Mutating a minibinder against a Parcubacteria kinase domain protein

A helical methionine, with tyrosines and charged side chains nearby, marks this site on a phosphoribulokinase/uridine kinase domain-containing protein from the Parcubacteria group. All structures and outcomes here are computed, with no assay behind them.

Target sequence: MKVLESITKWKSDGVRVIGIEGYSGSGKTTLAHSVARQMDGVKVFSVDDFTPAVELEKFVVLEDPVAILDQYVENQGVAELLQQAELASAAAPIIIEGPFLLYEKSLVHMIEKLVYVDADFAVADVRRFGREGLFEPTEESRKFSDYFKKAYAFYLENYRVKEMADLVVGMDSFNKDGQ

Starting 70-residue binder: MKKVSDEQLEELFEEVYKIAKEEGGMSLQEQFALFLKELEKKYGVEADKETQDIVLEIFWKFYDKKKKKQ

Co-folded model of the target and the binder:
Amino acid sequence: MKVLESITKWKSDGVRVIGIEGYSGSGKTTLAHSVARQMDGVKVFSVDDFTPAVELEKFVVLEDPVAILDQYVENQGVAELLQQAELASAAAPIIIEGPFLLYEKSLVHMIEKLVYVDADFAVADVRRFGREGLFEPTEESRKFSDYFKKAYAFYLENYRVKEMADLVVGMDSFNKDGQ
Amino acid sequence: MKKVSDEQLEELFEEVYKIAKEEGGMSLQEQFALFLKELEKKYGVEADKETQDIVLEIFWKFYDKKKKKQ
């Protein structure tokens, strides 16, 4: 697995904090945990574990990608994540996974190597809905998903995430190895 | 960015780029992080979200300019 080889090399080079960036449903969480299981002592910090449930009514009225991105990142518990990640990284290398990692300055300073999981947004959406047990999402949930996709596309393009990433991983490669 | 000229910003970027080249392995993300840190240190520019977006545009402007000269 190319991503495992790269992370192993970075760890041997003294890298303490690795970011795994990706769209929701891209497979980034599964990848992070798969790597961590093969590299004893590596902890995974998922941004979603620090993010309160989204109040859909607050987001669906924004419509502007920048406003949606700002509100979503403000809703994340990044301060708590940073505190725990900093303590953990002193003991062993860690992985931080989640969307919008480069939008938060403190994460930009903490992350030393970045992996981007490149997945088709439509395929990722199907995966996410299946994970949530939703075959027919509510109108509000569908609107939020559309707005979230616009916000992520804006972030990806504006921050040139693929250019900033030290490694880009395709969905096909992950499916072959992660099954 | 009222008190920092384009010439000062370009000079700062060139300094960061030189460090990245001499250390031979500084990722683009690390270069951006260093640029943010040095901008704040040298010029007292506090990066809130609005300022961060402006700084990002400036970083890409100089990065693209540097790539063309290669």

Mutated positions always belong to the binder. Each trial is compared with the parent, meaning the best design so far, which stays until a variant beats it.

1. E to D at position 30 comes with F to Q at 32, both in helix 2. E30 grazes target E112, and F32 rests on target M164. There is reason to expect that the pair weakens binding. The variant cannot be placed reliably. Losing hydrophobic cover on the methionine may matter, but neither mutation is isolated.

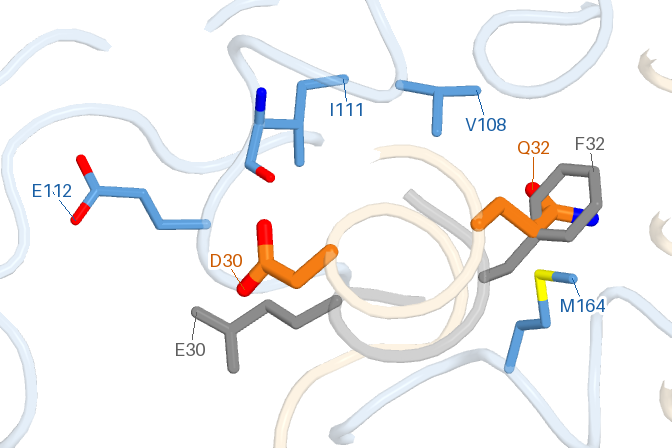
F32Q and E30D on the parent's pose near target V108, I111, E112 and M164, with old side chains gray, new ones orange and target residues blue. Dashes in these pictures mark polar contacts in a single prediction; the description keeps to bonds found in a majority of the models.

2. F to A at position 32 joins Q to A at 52, in helix 3. F32 contacts target M164, while Q52 hydrogen-bonds to the target's Y159 and Y103 backbone. Here the mutations lower predicted binding. No dependable pose emerges, and either truncation could be responsible.

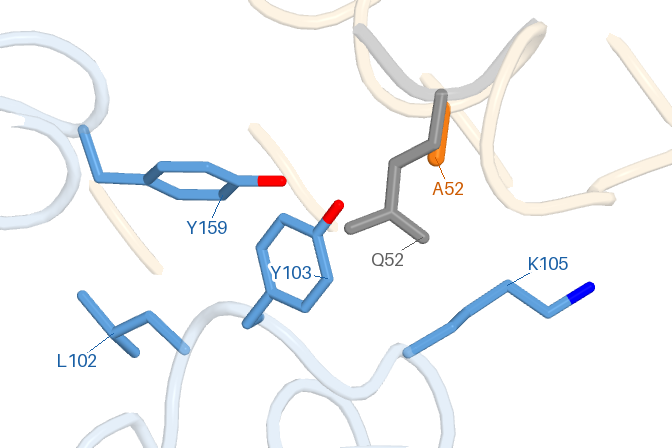
Q52A on the parent's pose, near target Y103 and Y159.

3. L to F at position 36 changes a helix 2 residue that skims target K105 and H109. The F36 form is predicted to grip the target less tightly. Its placement is uncertain, though the rigid ring may fit poorly here.

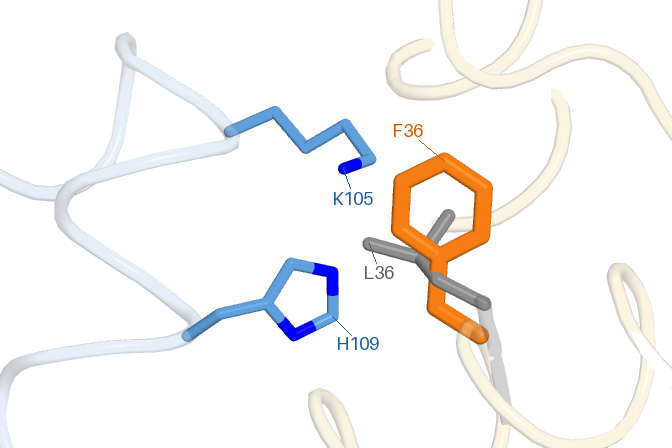
L36F beside target K105 and H109.

4. L to M at position 36 accompanies E to A at 40. Both old residues brush target K105, and L36 also reaches target H109. Once these are introduced, the design becomes a weaker binder in the prediction. No trustworthy pose results, and such faint starting contacts explain little.

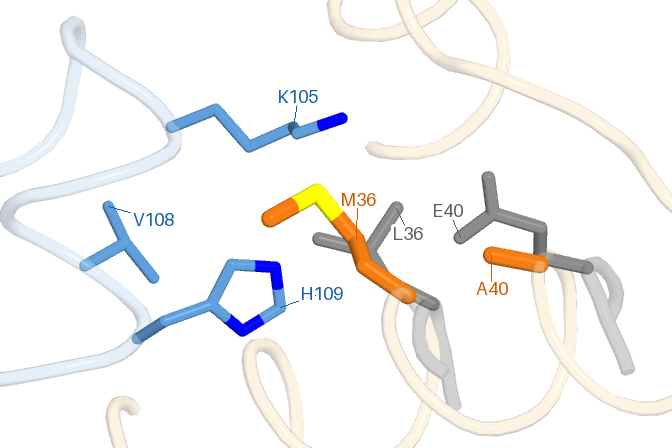
L36M and E40A near target K105, V108 and H109.

5. Q to Y at position 52 is paired with W to E at 60. Q52 hydrogen-bonds to target Y103 and Y159, and W60 lies against target Y159, R160 and M164. With both mutations, the modelled hold loosens. The pose is unresolved. A carboxylate on a partly hydrophobic patch could be costly, but the effects cannot be separated.

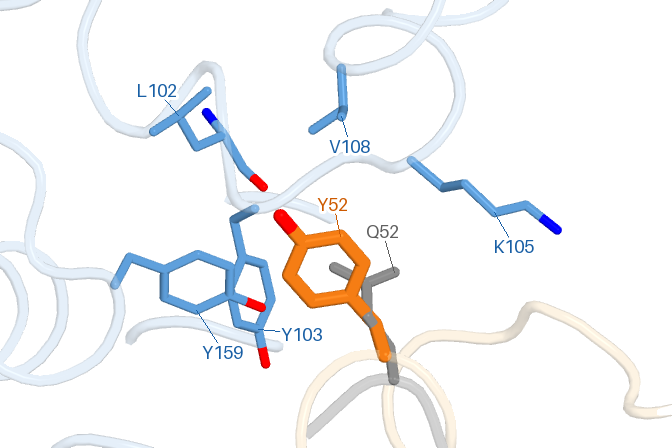
Q52Y on the parent's pose, near target L102, Y103 and K105.

6. W to L at position 60 alone replaces the ring lying on target Y159, R160 and M164. There is reason to expect weaker binding. Without a reliable pose, I can only infer that this parent depends on tryptophan's broad surface.

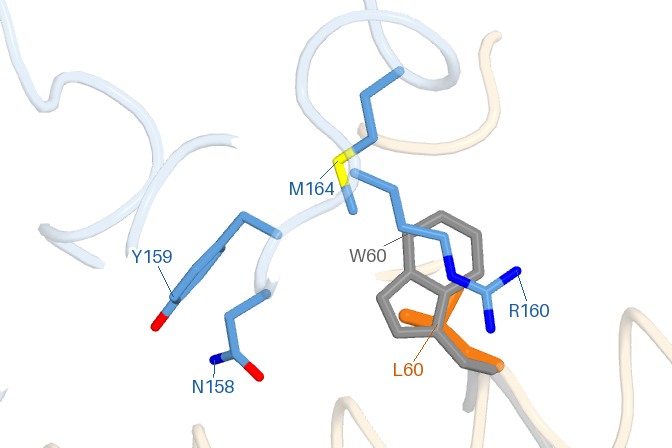
W60L on the parent's pose, near target Y159, R160 and M164.

7. A to M at loop position 47 comes with L to F at 56, in helix 3. A47 just reaches target K105, and L56 sits against target N158 and Y159. Here the pair lowers computed binding. The new contacts are unknown, though either larger side chain might crowd the interface.

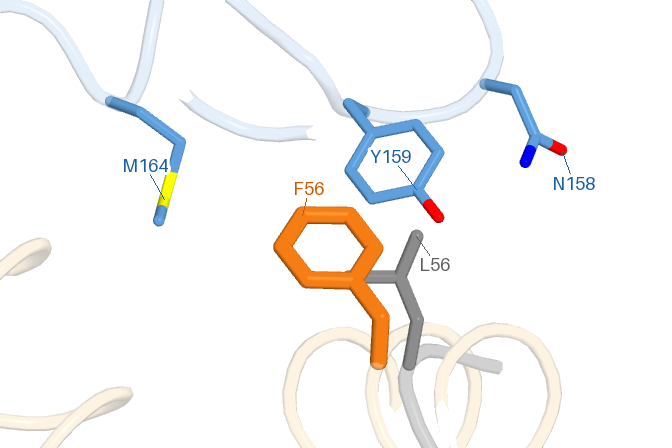
L56F near target N158, Y159 and M164.

8. E to W at position 40 replaces a helix 2 acid in faint contact with target K105. The W40 form is expected to grip less tightly. It has no clear docking position. Trading a negative charge for a bulky ring beside lysine is a plausible cause.

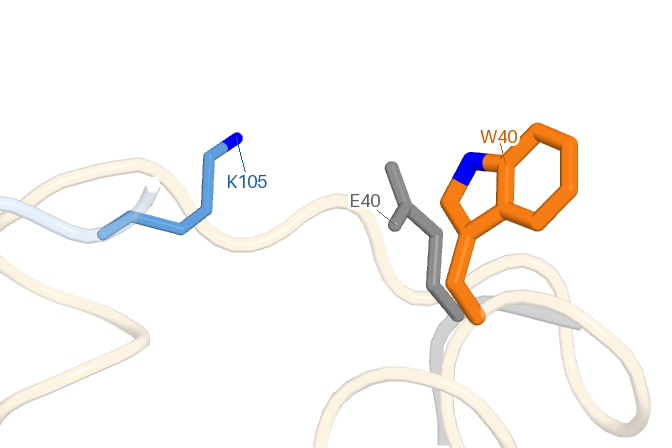
E40W beside target K105.

9. K to H at position 49 alters a helix 3 residue leaning on target D70 and Y103. Once it is introduced, the binder is predicted to be neither tighter nor weaker, so K49 stays. H49 contacts target V73 and Y103 and hydrogen-bonds to target E104, and binder Q52 gains contacts too. However, binder D53 now sits near target D70, and their repulsion may cancel the gains.

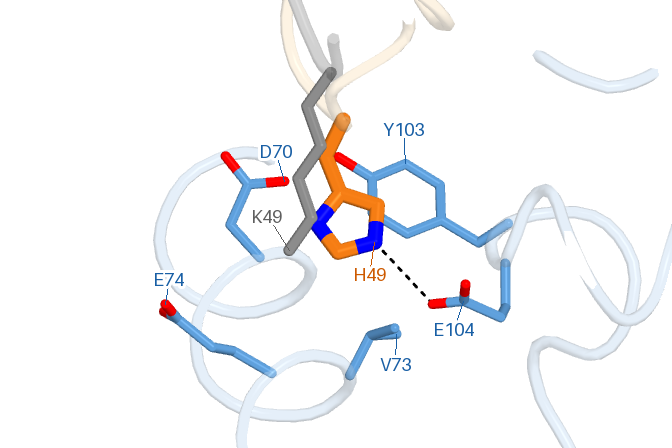
K49H among target D70, V73, Y103 and E104.

10. K to E at position 37 joins D to L at 64. K37 grazes target H109, and D64 forms a salt bridge with target R160. With these mutations, the predicted hold loosens. No pose is convincing. Leucine cannot keep the salt bridge, which may explain the loss, although E37 could contribute.

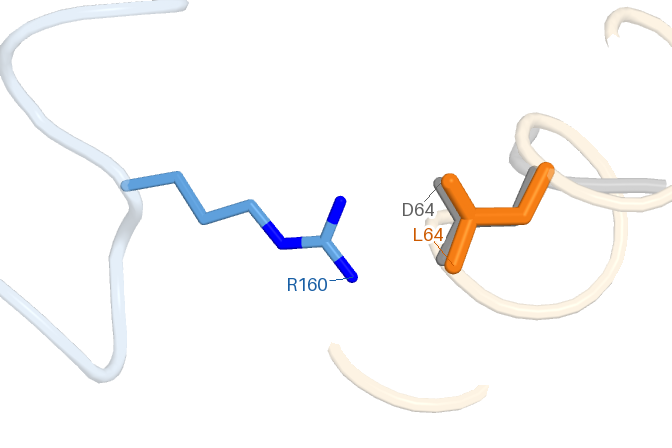
D64L on the parent's pose, beside target R160.

11. E to R at position 30 accompanies E to D at loop position 46. E30 lightly touches target E112, while E46 has no lasting target contact. There is reason to expect stronger binding, and this becomes the parent. R30 hydrogen-bonds to the target backbone at H109 and I111 and lies along E112. Binder S27 gains a hydrogen bond to target D166. Since D46 remains unengaged, arginine beside an acid seems the likelier contributor, though it is not tested alone.

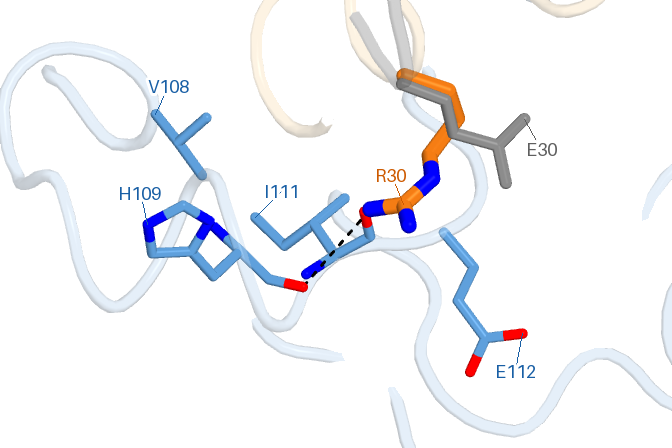
E30R near target H109, I111 and E112.

12. A to D at position 47 changes the loop residue skimming target K105. Here the mutation raises predicted binding and is kept. D47 touches and hydrogen-bonds to target H109, suggesting that this polar edge rewards an acceptor, which alanine lacks.

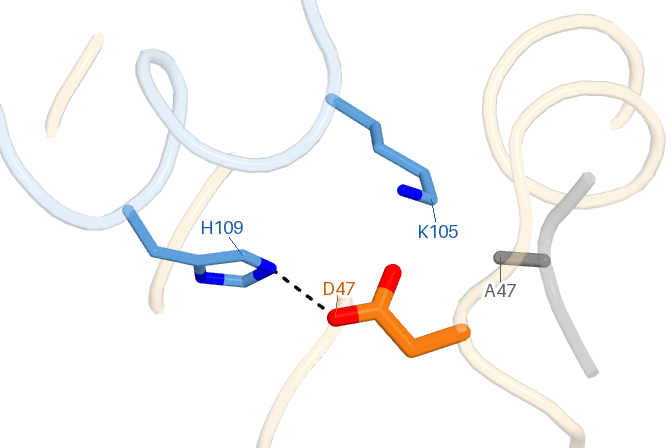
A47D beside target K105 and H109.

13. L to I at position 28 comes with F to L at 32. L28 rests on target E163 and M164, and F32 on target V108 and M164. This form is predicted to grip far less tightly. It cannot be positioned with confidence. Both replacements remain hydrophobic, so shape probably matters at one or both positions.

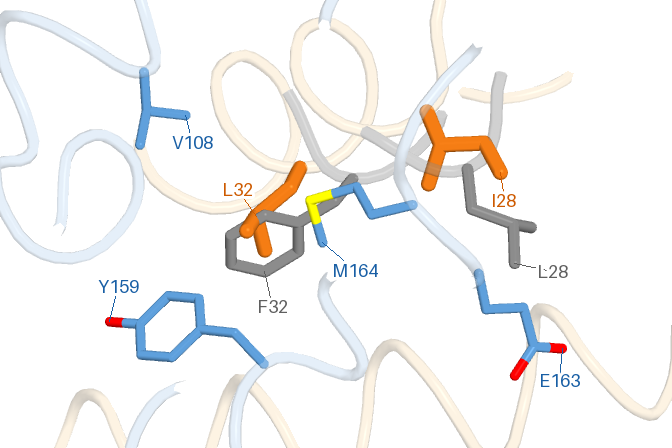
L28I and F32L near target V108, E163 and M164.

14. Q to Y at position 52 joins K to E at 65. In this parent, Q52 contacts target K105 and hydrogen-bonds to its backbone, while K65 has no stable target partner. Once both are introduced, the design becomes a tighter binder in the prediction, and the new parent. Y52 hydrogen-bonds to the target's L102 backbone and packs against its Y103, K105 and V108, while E65 stays unengaged. Binder E40 and D47 gain salt bridges to target K105, with D47 giving up its bond to target H109, and binder D53 hydrogen-bonds to target Y159. Tyrosine's ring and hydroxyl plausibly help together. If so, E60 or the different parent may account for trial 5.

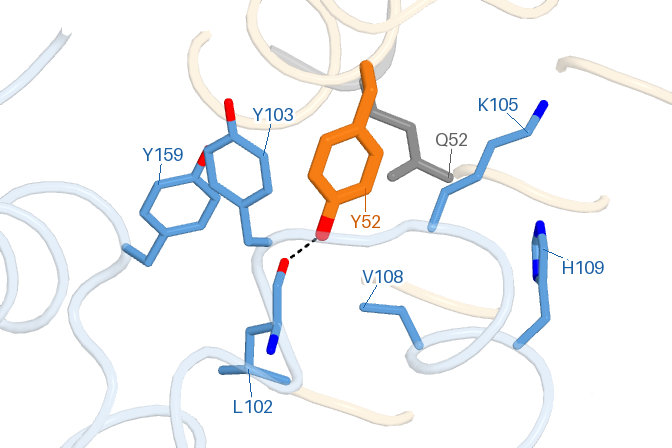
Q52Y among target L102, Y103, K105 and V108.

15. R to D at position 30 accompanies E to D at 40. R30 engages the target's I111 backbone and E112, while E40 bonds to target K105 and H109. With this pair, the computed hold loosens. D30 still touches target E112 but loses the backbone bond, and D40 has no steady contact. Like charges at one position and shorter reach at the other could both hurt.

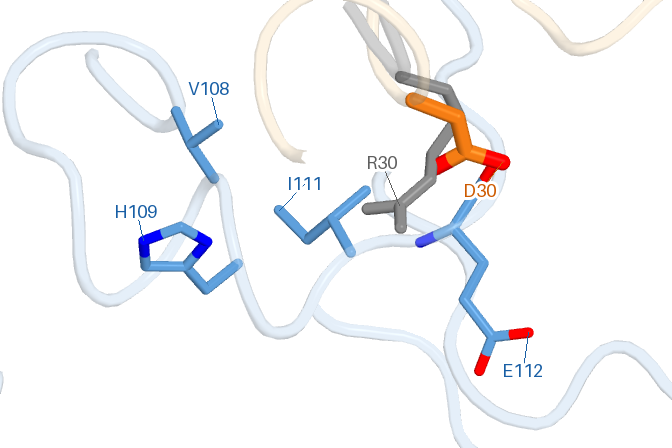
R30D near target H109, I111 and E112.

16. Q to Y at position 29 comes with W to Y at 60. Q29 hydrogen-bonds to the target backbone at V108, I111 and M164, and W60 covers target R160 and M164. There is reason to expect neither stronger nor weaker binding, so the parent stays. Y29 keeps those bonds and nestles among target L102, V108, I111, L114 and M164, while Y60 adds a bond to the target's Y159 backbone. Binder R30 loses its bond to target I111, perhaps offsetting the gains.

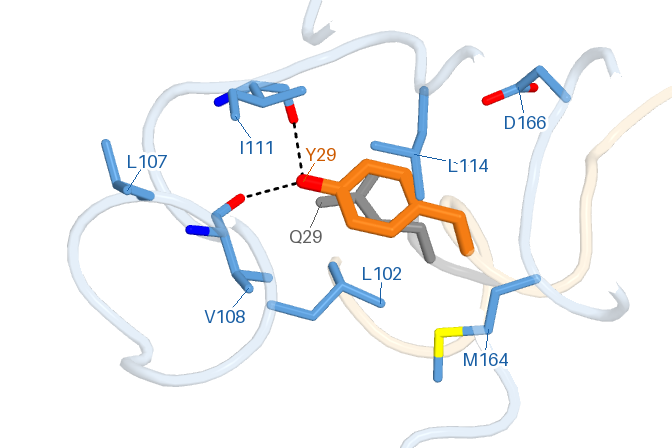
Q29Y among target L102, V108, I111, L114 and M164.

17. Q to Y at position 29 now joins W to L at 60, again replacing the backbone-bonding glutamine and the ring over target R160 and M164. Here the pair raises predicted binding and is carried forward. Y29 fills the same hydrophobic pocket, L60 touches only target R160, and binder R30 loses its contacts with target I111 and E112. Alongside Y29, leucine therefore outperforms tyrosine at 60, which the contacts do not explain. Given trial 6, Y29 or the earlier mutations may have made tryptophan dispensable.

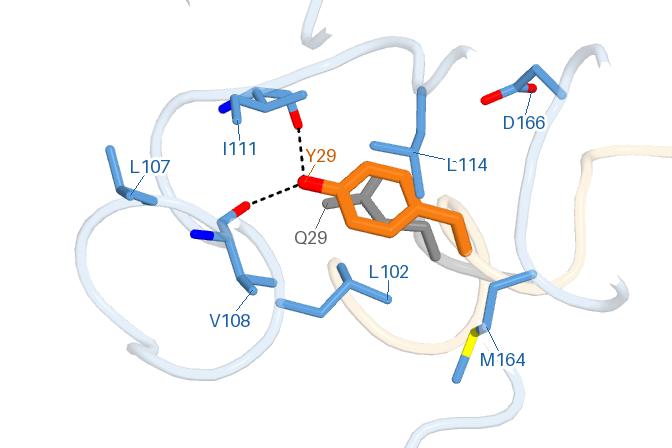
Q29Y with target L102, V108, I111, L114 and M164 around it.

18. Y to E at position 29 accompanies A to L at 33. Y29 occupies that pocket, and A33 brushes target V108. This form is predicted to grip far less tightly. No reliable pose remains. Burying a charge is a likely penalty, though L33 could also crowd the interface.

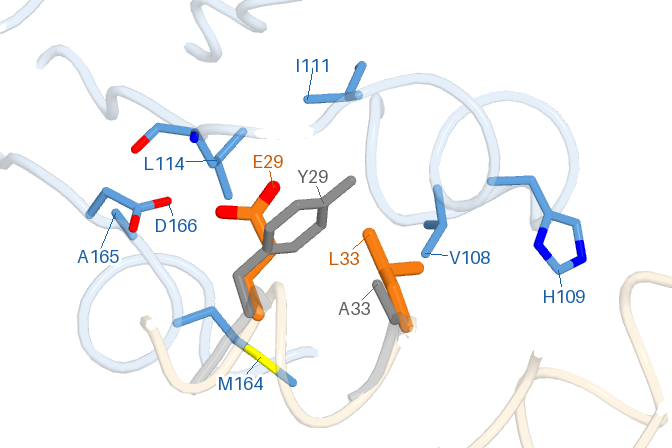
Y29E and A33L on the parent's pose, near target V108, I111, L114 and M164.

The best design comes from trial 17, with a confidently modelled interface and far better predicted binding than the start: MKKVSDEQLEELFEEVYKIAKEEGGMSLYRQFALFLKELEKKYGVDDDKETYDIVLEIFLKFYDEKKKKQ

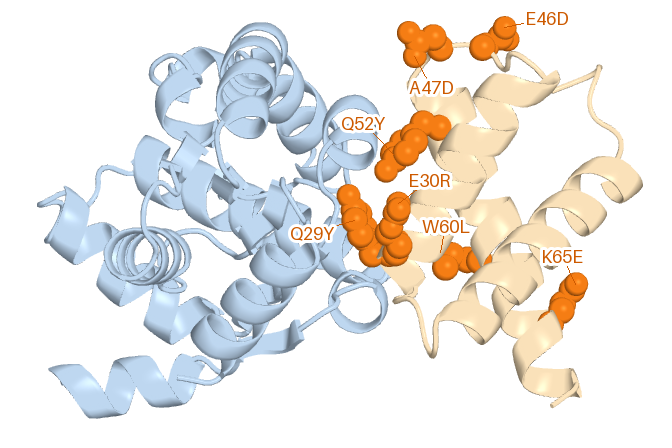
The final complex, with the target pale blue, the binder pale orange and side chains that differ from the start as orange spheres.

Against this target, the predictions favor close hydrophobic packing around its V108 and M164. Binder L28 and F32 supply this alongside Y29, which combines pocket filling with hydrogen bonds to the target backbone. Binder Y52 plays a similar double role at target L102 and Y103, while binder K49, D53 and L56 engage target Y159. At the edges, they favor acids that reach basic partners: binder E40 and D47 for target K105, and binder D64 for target R160. Leucine at 60 is favored only in the later design carrying Y29. The predictions argue against charge at 29, shrinking F32, shortening E40 and enlarging residues 33, 36 or 56, though most of those warnings come from paired mutations.